Student: The target is a Bacillales protein related to methylated-DNA-protein-cysteine methyltransferase: MEDFTERVVTILKEVPAGTVASYGQIARLAGNPRAARQVARVLHSMSRKHGIPWHRIVSAKGEIVIRNGEAAFEQEERLLEEGVPVIAGKRVDMERYKWDPGNDELPPHTR

The starting nanobody, numbered sequentially along its chain, is: QVQLQESGGGLVQAGGSLRLSCAASGNTGIIRVMGWYRQAPGKEREFVAAIARSGRTKYADSVKGRFTISRDNAKNTVYLQMNSLKPEDTAVYYCASDASIYWGQGTQVTVSS

Computed backbone of the complex, before any changes:
Amino acid sequence: MEDFTERVVTILKEVPAGTVASYGQIARLAGNPRAARQVARVLHSMSRKHGIPWHRIVSAKGEIVIRNGEAAFEQEERLLEEGVPVIAGKRVDMERYKWDPGNDELPPHTR
Amino acid sequence: QVQLQESGGGLVQAGGSLRLSCAASGNTGIIRVMGWYRQAPGKEREFVAAIARSGRTKYADSVKGRFTISRDNAKNTVYLQMNSLKPEDTAVYYCASDASIYWGQGTQVTVSS
């Protein structure tokens, strides 16, 4: 059985361009619905690795919550490039853009 | 990998101007945002300004109206025009890119009263 961090990384790589997911959603898919803070820590530690779509992760309300001003601005730019509007520089419409993976779209070990 | 090199720092009297440059080299095609931070002695590093590849800009409140960030995409270079300088602008100014993954070595700006 893969550890939680490996499951989180695998799921993060599956979030499609043009969608967003919440920290809690990733935690739930990775097998621990109470671990949203740990997902945030994994994202922070992985920010140096290219190819991880960290910019697609927002709060449950659709908010960019990164406090680093340049990094938050980078997240906005990456979302805009993917066709995801960011209202008032902070909020994504979760009704329109939240990733909705079907059961068959998940990696096998996330079940 | 991206390398960032700042230049243009120095000593200036209050009310004066300086222009900082940050040249990027290496794998620059992935850079979307470049920005400036500053750190005065004994203080935390603070955000100054950023500019996106699209041309969108963001400024800290303390520098709005006095500082202008611009970029020359052909040269992979970002500029910070600093006008109406104050002694409190004295700091080491750092260039950053790619969600603050890459940092320059910094350039000293000293504003005398």

Tutor: All structures and binding effects here are computed predictions, not experimental measurements.

Student: What does p.Val33Pro do in the binder's CDR1?

Tutor: It is predicted to be strongly deleterious. Val33 rests against the target's helical Glu70, Phe73, Glu74 and Glu77, and with proline no reliable pose emerges. Proline restricts the backbone, which this version of the binder may not accommodate.

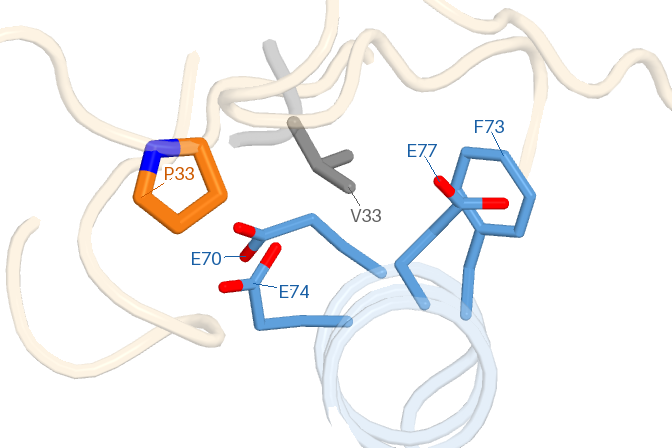
Close-up of p.Val33Pro with target Glu70, Phe73, Glu74 and Glu77, showing the old side chain in gray, the new in orange and the target in blue. The close-ups each come from a single predicted structure, whose polar contacts are dashed; only those that persist from model to model count as bonds in the text.

Student: And p.Asp98Tyr, in CDR3?

Tutor: This is predicted to stabilize the complex and becomes the running best. Asp98 forms a salt bridge with target Arg78 but lies near the like charge of Glu74. Tyrosine instead leans on target Arg48, while binder Phe47 loses touch with target Glu70. Relieving the repulsion and adding packing plausibly outweigh the lost bridge.

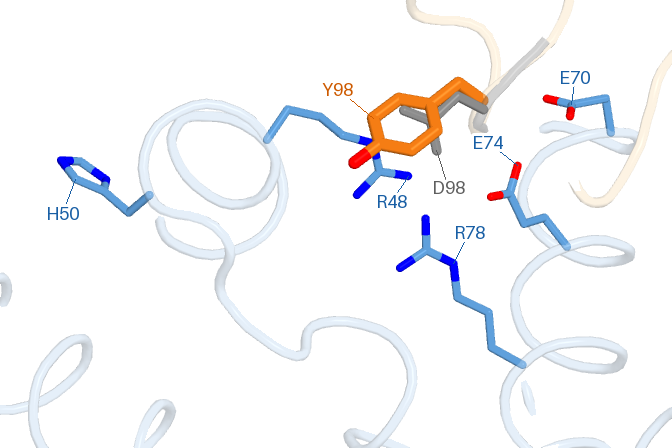
Close-up of p.Asp98Tyr with target Arg48, Glu74 and Arg78.

Student: What about combining p.Arg32Ile, p.Ala52Ile and p.Ser97Lys?

Tutor: The trio is predicted to destabilize the complex severely, leaving no credible placement. It removes Arg32's salt bridge to target Glu81, adds bulk where Ala52 meets target Phe73 and Glu77, and lengthens a side chain that grazes target Glu70. Any of these could be responsible.

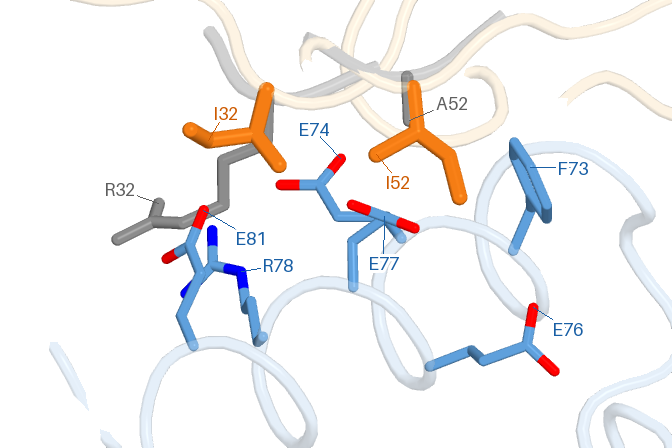
Close-up of p.Arg32Ile and p.Ala52Ile on the earlier pose, with target Phe73, Glu77 and Glu81.

Student: How do p.Thr57Ser, p.Tyr98Ser and p.Ser100Ala fare together?

Tutor: They are predicted to be deleterious. Position 57 still only brushes target Phe73. Ser98 makes a backbone hydrogen bond to target Glu70 but lacks tyrosine's contact with Arg48. Ala100 keeps its backbone bond to Glu70 while losing the hydroxyl's bonds to target Asn68 and Glu70. Those losses may matter, though their effects can't be separated.

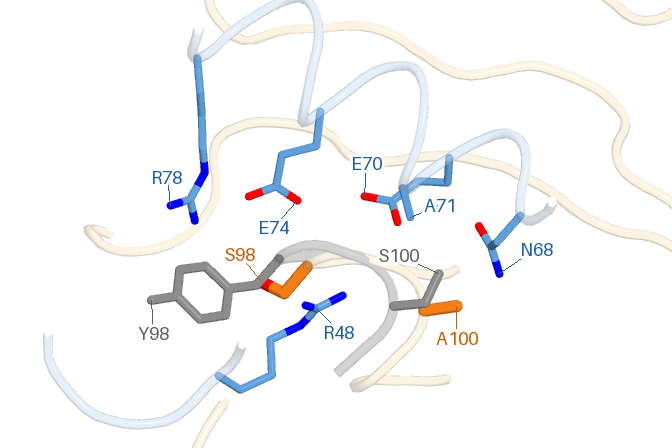
Close-up of p.Tyr98Ser and p.Ser100Ala with target Arg48, Asn68 and Glu70.

Student: Suppose p.Val33Pro comes with p.Ala52Ser and p.Ile101Leu?

Tutor: That variant is predicted to be beneficial, and all three mutations enter the running best. Pro33 keeps valine's contacts except target Glu70, and Ser52 keeps Phe73 but releases Glu77. Leu101 only skims target Arg48 and His50, where isoleucine pressed against Arg48. Elsewhere, binder Arg32 gains a salt bridge to target Glu74, Tyr37 hydrogen-bonds to Glu70's side chain instead of its backbone, and Ala50 reaches Gly69.

Proline alone fared badly, so its effect apparently depends on its companions, perhaps through a small shift in how the binder sits.

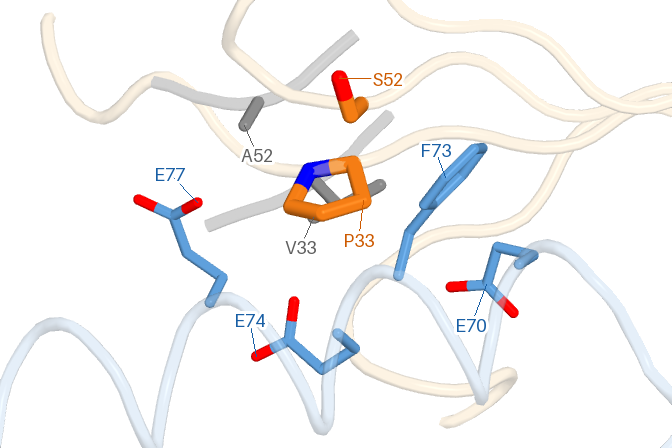
Close-up of p.Val33Pro and p.Ala52Ser with target Glu70, Phe73, Glu74 and Glu77.

Student: What happens with p.Tyr102Asn, in CDR3?

Tutor: A large destabilization is predicted. Tyr102 just grazes target His50, and asparagine has no lasting contact. The binder gains a few contacts elsewhere, but loses Arg32's bridge to target Glu81, Tyr98's backbone bond to Glu70 and Ala99's packing against Trp54. The ring may therefore support the loop's shape more than it grips the target.

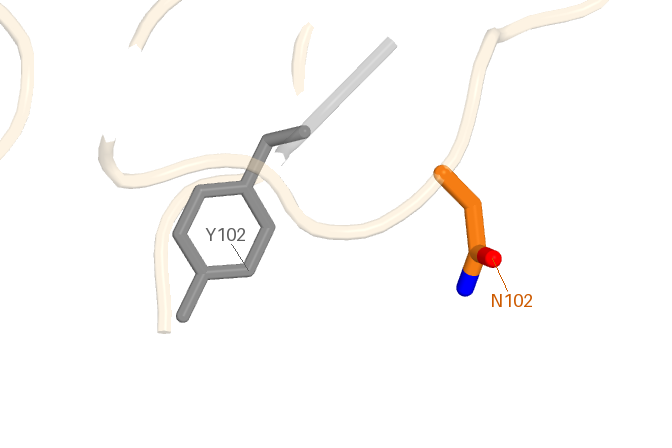
Close-up of p.Tyr102Asn, with the old binder overlaid on the new pose and no target residue near enough to draw.

Student: And p.Ser52Val, in CDR2?

Tutor: It is predicted to be highly deleterious. Ser52 lies against target Phe73, whereas the valine variant finds no dependable pose. Alanine and serine both fit here, so a branched side chain is probably too bulky, which might also apply to the earlier isoleucine.

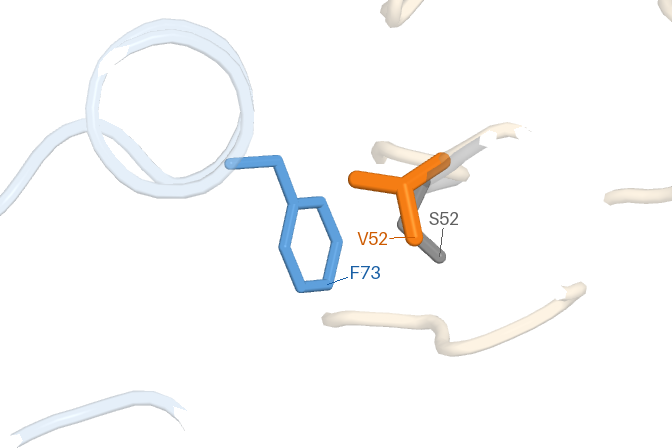
Close-up of p.Ser52Val on the earlier pose, with target Phe73.

Student: What does p.Ser97Asp do in CDR3?

Tutor: The prediction is a sharp destabilization, with no trustworthy pose. Ser97 sits at the edge of target Glu70. Aspartate would put a larger, negative group beside that carboxylate, so repulsion and crowding are both plausible.

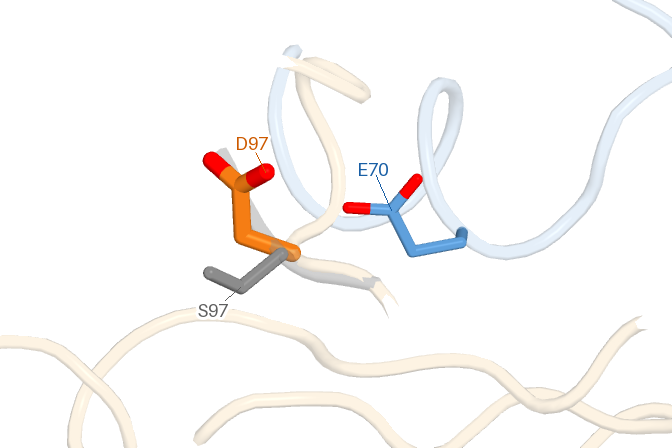
Close-up of p.Ser97Asp on the earlier pose, with target Glu70.

Student: How about p.Arg56Lys, p.Thr57Val and p.Leu101Asp?

Tutor: Together they are predicted to be very deleterious, and the binder's placement becomes uncertain. Arg56 lies against target Phe73 and forms a salt bridge with Glu76. Lysine keeps the charge but lacks the flat guanidinium group. Thr57 touches target Phe73 only lightly, as Leu101 does Arg48 and His50. No single mutation can be blamed.

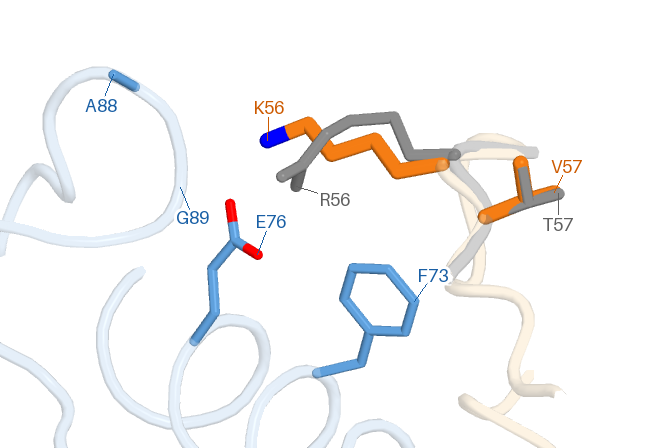
Close-up of p.Arg56Lys and p.Thr57Val on the earlier pose, with target Phe73 and Glu76.

Student: What of p.Ala99Ser, in CDR3?

Tutor: It is predicted to destabilize the complex. Ala99 nestles among target Trp54, Ala71 and Glu74, with a backbone hydrogen bond to Glu70. Serine keeps all of this except Ala71. The spot seems to suit a nonpolar methyl better than a hydroxyl that gains no new partner.

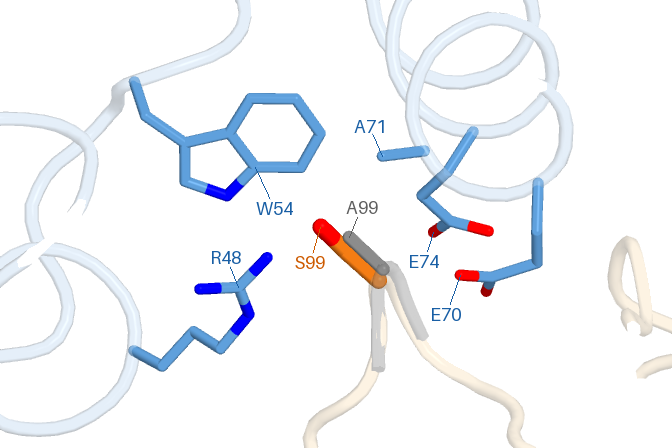
Close-up of p.Ala99Ser with target Trp54, Glu70, Ala71 and Glu74.

Student: And p.Arg53Tyr, in CDR2?

Tutor: The predicted effect is deleterious. Arg53 lies along target Glu77 and forms a salt bridge with it, while tyrosine hardly reaches that residue. An uncharged ring is probably a poor substitute on this acidic helix.

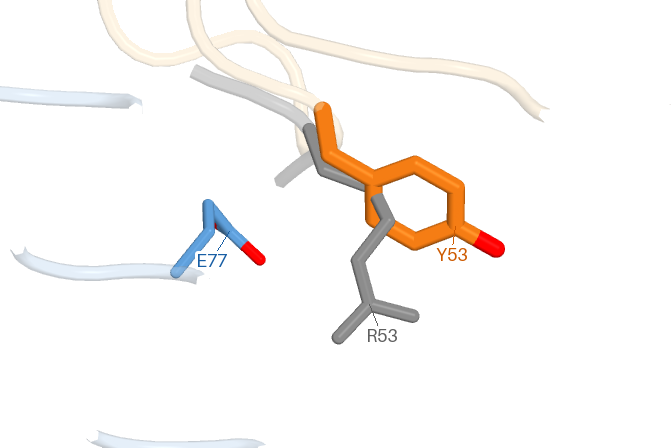
Close-up of p.Arg53Tyr with target Glu77.

Student: What comes of p.Lys58Ser, also in CDR2?

Tutor: It is predicted to be beneficial, so Ser58 joins the running best. Both side chains touch target Phe73, and the contacts don't explain the gain. Lysine has no salt bridge here, so serine may offer similar packing without a long, flexible side chain to restrain.

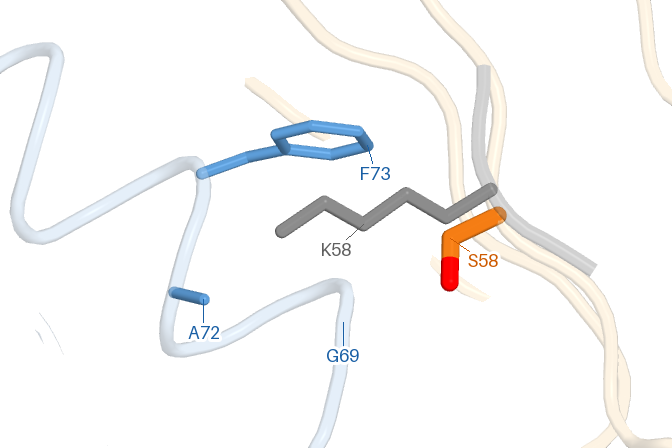
Close-up of p.Lys58Ser with target Gly69, Ala72 and Phe73.

Student: What does p.Pro33Asn do?

Tutor: It is predicted to destabilize the complex greatly. Pro33 fits against target Phe73, Glu74 and Glu77, and asparagine yields no convincing pose. A polar amide may be ill suited to a site where valine and proline provide compact hydrocarbon surfaces.

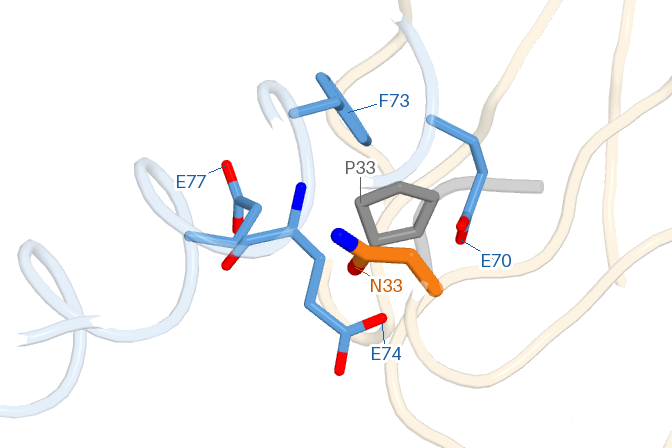
Close-up of p.Pro33Asn with target Glu70, Phe73, Glu74 and Glu77.

Student: And p.Pro33Leu?

Tutor: Leucine is also predicted to be strongly deleterious, with no settled pose to replace proline's fit against the target helix. Being nonpolar is apparently not enough. Leucine extends farther than valine or proline and may not have room.

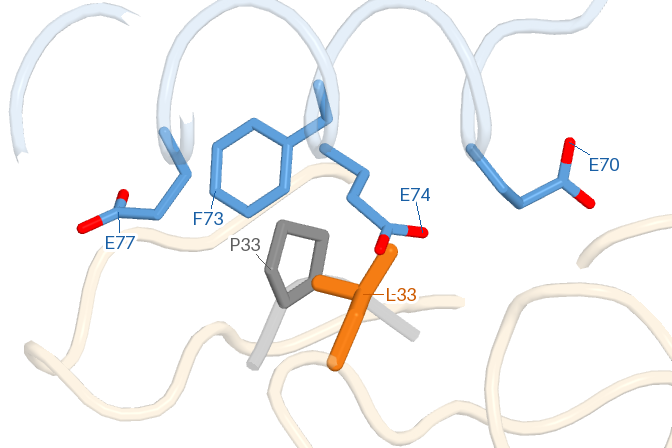
Close-up of p.Pro33Leu with target Glu70, Phe73, Glu74 and Glu77.

Student: How does p.Ser97Lys fare by itself?

Tutor: It is predicted to be deleterious. Like serine, lysine only brushes target Glu70, forming no salt bridge, and binder Pro33 loses contact with target Glu74. Since both charges do worse than serine, this position probably needs a small, neutral residue.

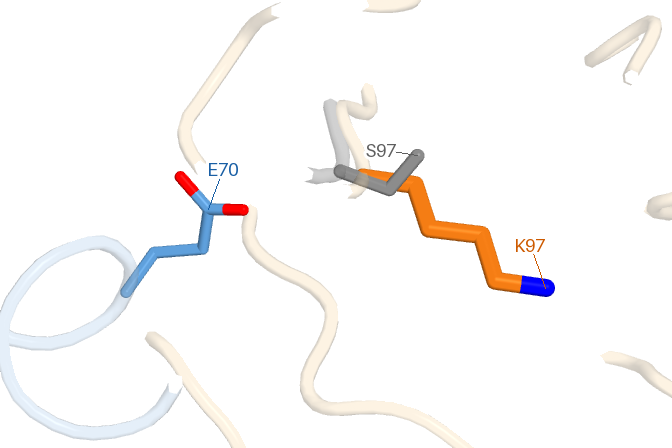
Close-up of p.Ser97Lys with target Glu70.

Student: What about p.Ser58Gly?

Tutor: Glycine is predicted to destabilize the complex. Serine's contact with target Phe73 dwindles to a faint touch. With serine ahead of both lysine and glycine, a short side chain seems best, although glycine's backbone flexibility could also contribute.

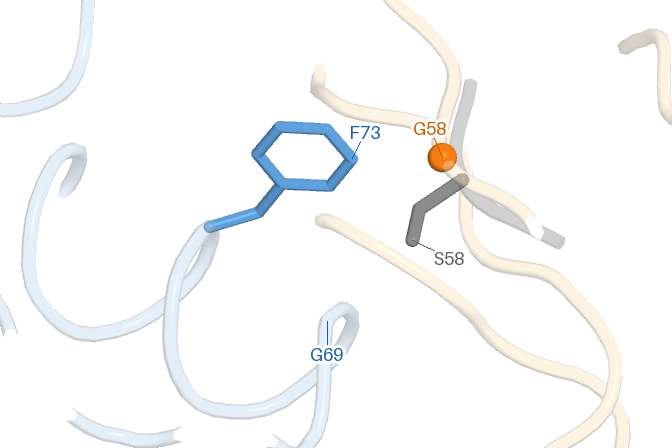
Close-up of p.Ser58Gly with target Gly69 and Phe73.

Student: And p.Ala50Met, in CDR2?

Tutor: The mutation is predicted to be severely deleterious. Ala50 sits against target Gly69, Glu70 and Phe73. With methionine, the modelled binder adopts a different pose, in which Met50 meets target Arg7, Thr10 and Ile11. The original site likely has no space for the longer side chain.

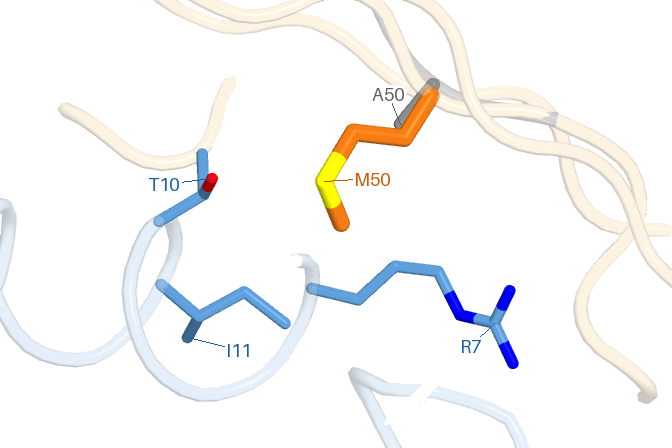
Close-up of p.Ala50Met, with the old binder overlaid on the new pose and target Arg7, Thr10 and Ile11 drawn.

Student: What does p.Gly35Asp do, at the end of CDR1?

Tutor: A major destabilization is predicted, and no clear pose remains. Gly35 lies just within reach of target Glu70. Aspartate would add both bulk and negative charge where the target's glutamate probably needs room.

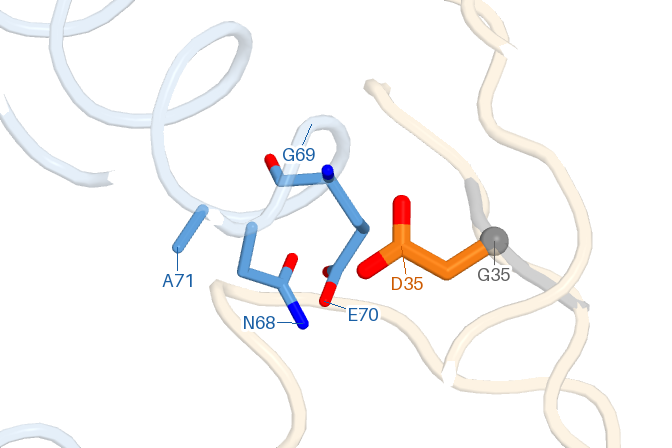
Close-up of p.Gly35Asp on the earlier pose, with target Asn68, Gly69, Glu70 and Ala71.

Student: And p.Ser100Asn, in CDR3?

Tutor: It is predicted to be neutral, so the running best keeps serine. Both residues hydrogen-bond to target Glu70 through backbone and side chain, suggesting that an amide can stand in for the hydroxyl.

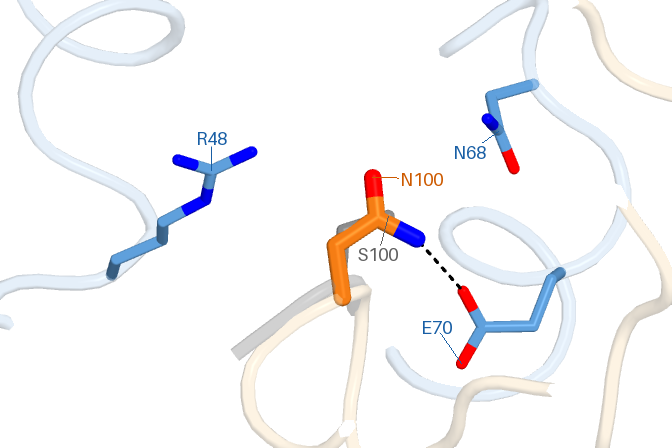
Close-up of p.Ser100Asn with target Arg48, Asn68 and Glu70.

Student: Which design is best overall?

Tutor: The one carrying p.Val33Pro, p.Ala52Ser, p.Lys58Ser, p.Asp98Tyr and p.Ile101Leu. Its complex is predicted to be far more stable than the starting one, though the modelled interface is only moderately certain.

Its sequence is: QVQLQESGGGLVQAGGSLRLSCAASGNTGIIRPMGWYRQAPGKEREFVAAISRSGRTSYADSVKGRFTISRDNAKNTVYLQMNSLKPEDTAVYYCASYASLYWGQGTQVTVSS

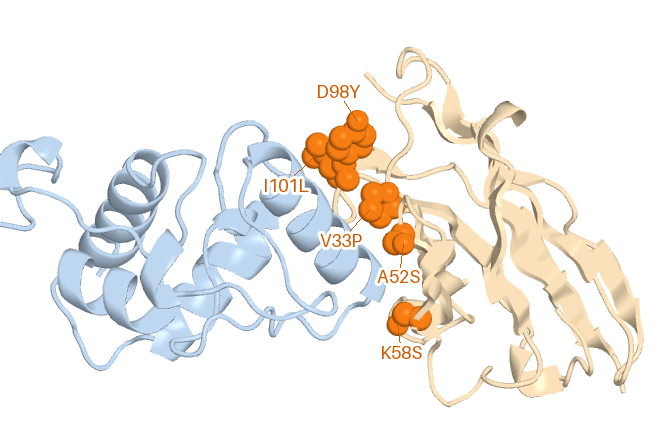
The whole final complex, with the target in pale blue, the binder in pale orange and side chains that differ from the start as orange spheres.

Student: So what does this target want from a binder?

Tutor: The predictions favor small side chains fitted closely to the target helix around Phe73: binder Ala50, Ser52 and Ser58, plus Pro33 when accompanied by Ser52 and Leu101. Around them, binder Arg32 pairs with target Glu74 and Glu81, Arg53 with Glu77, and Arg56 with Glu76.

Target Glu70 takes hydrogen bonds from binder Tyr37, the backbone of residues 98 to 100, and serine or asparagine at 100. Binder position 99 favors alanine against target Trp54 and Ala71. Tyrosine is preferred to aspartate at 98, although its Arg48 contact does not persist in the final model, and Tyr102 is favored despite little direct contact.

The predictions argue against extra bulk at binder positions 33, 50 and 52, acidic residues at 35 or 97 beside target Glu70, lysine at 97, glycine at 58, and giving up Arg53's salt bridge.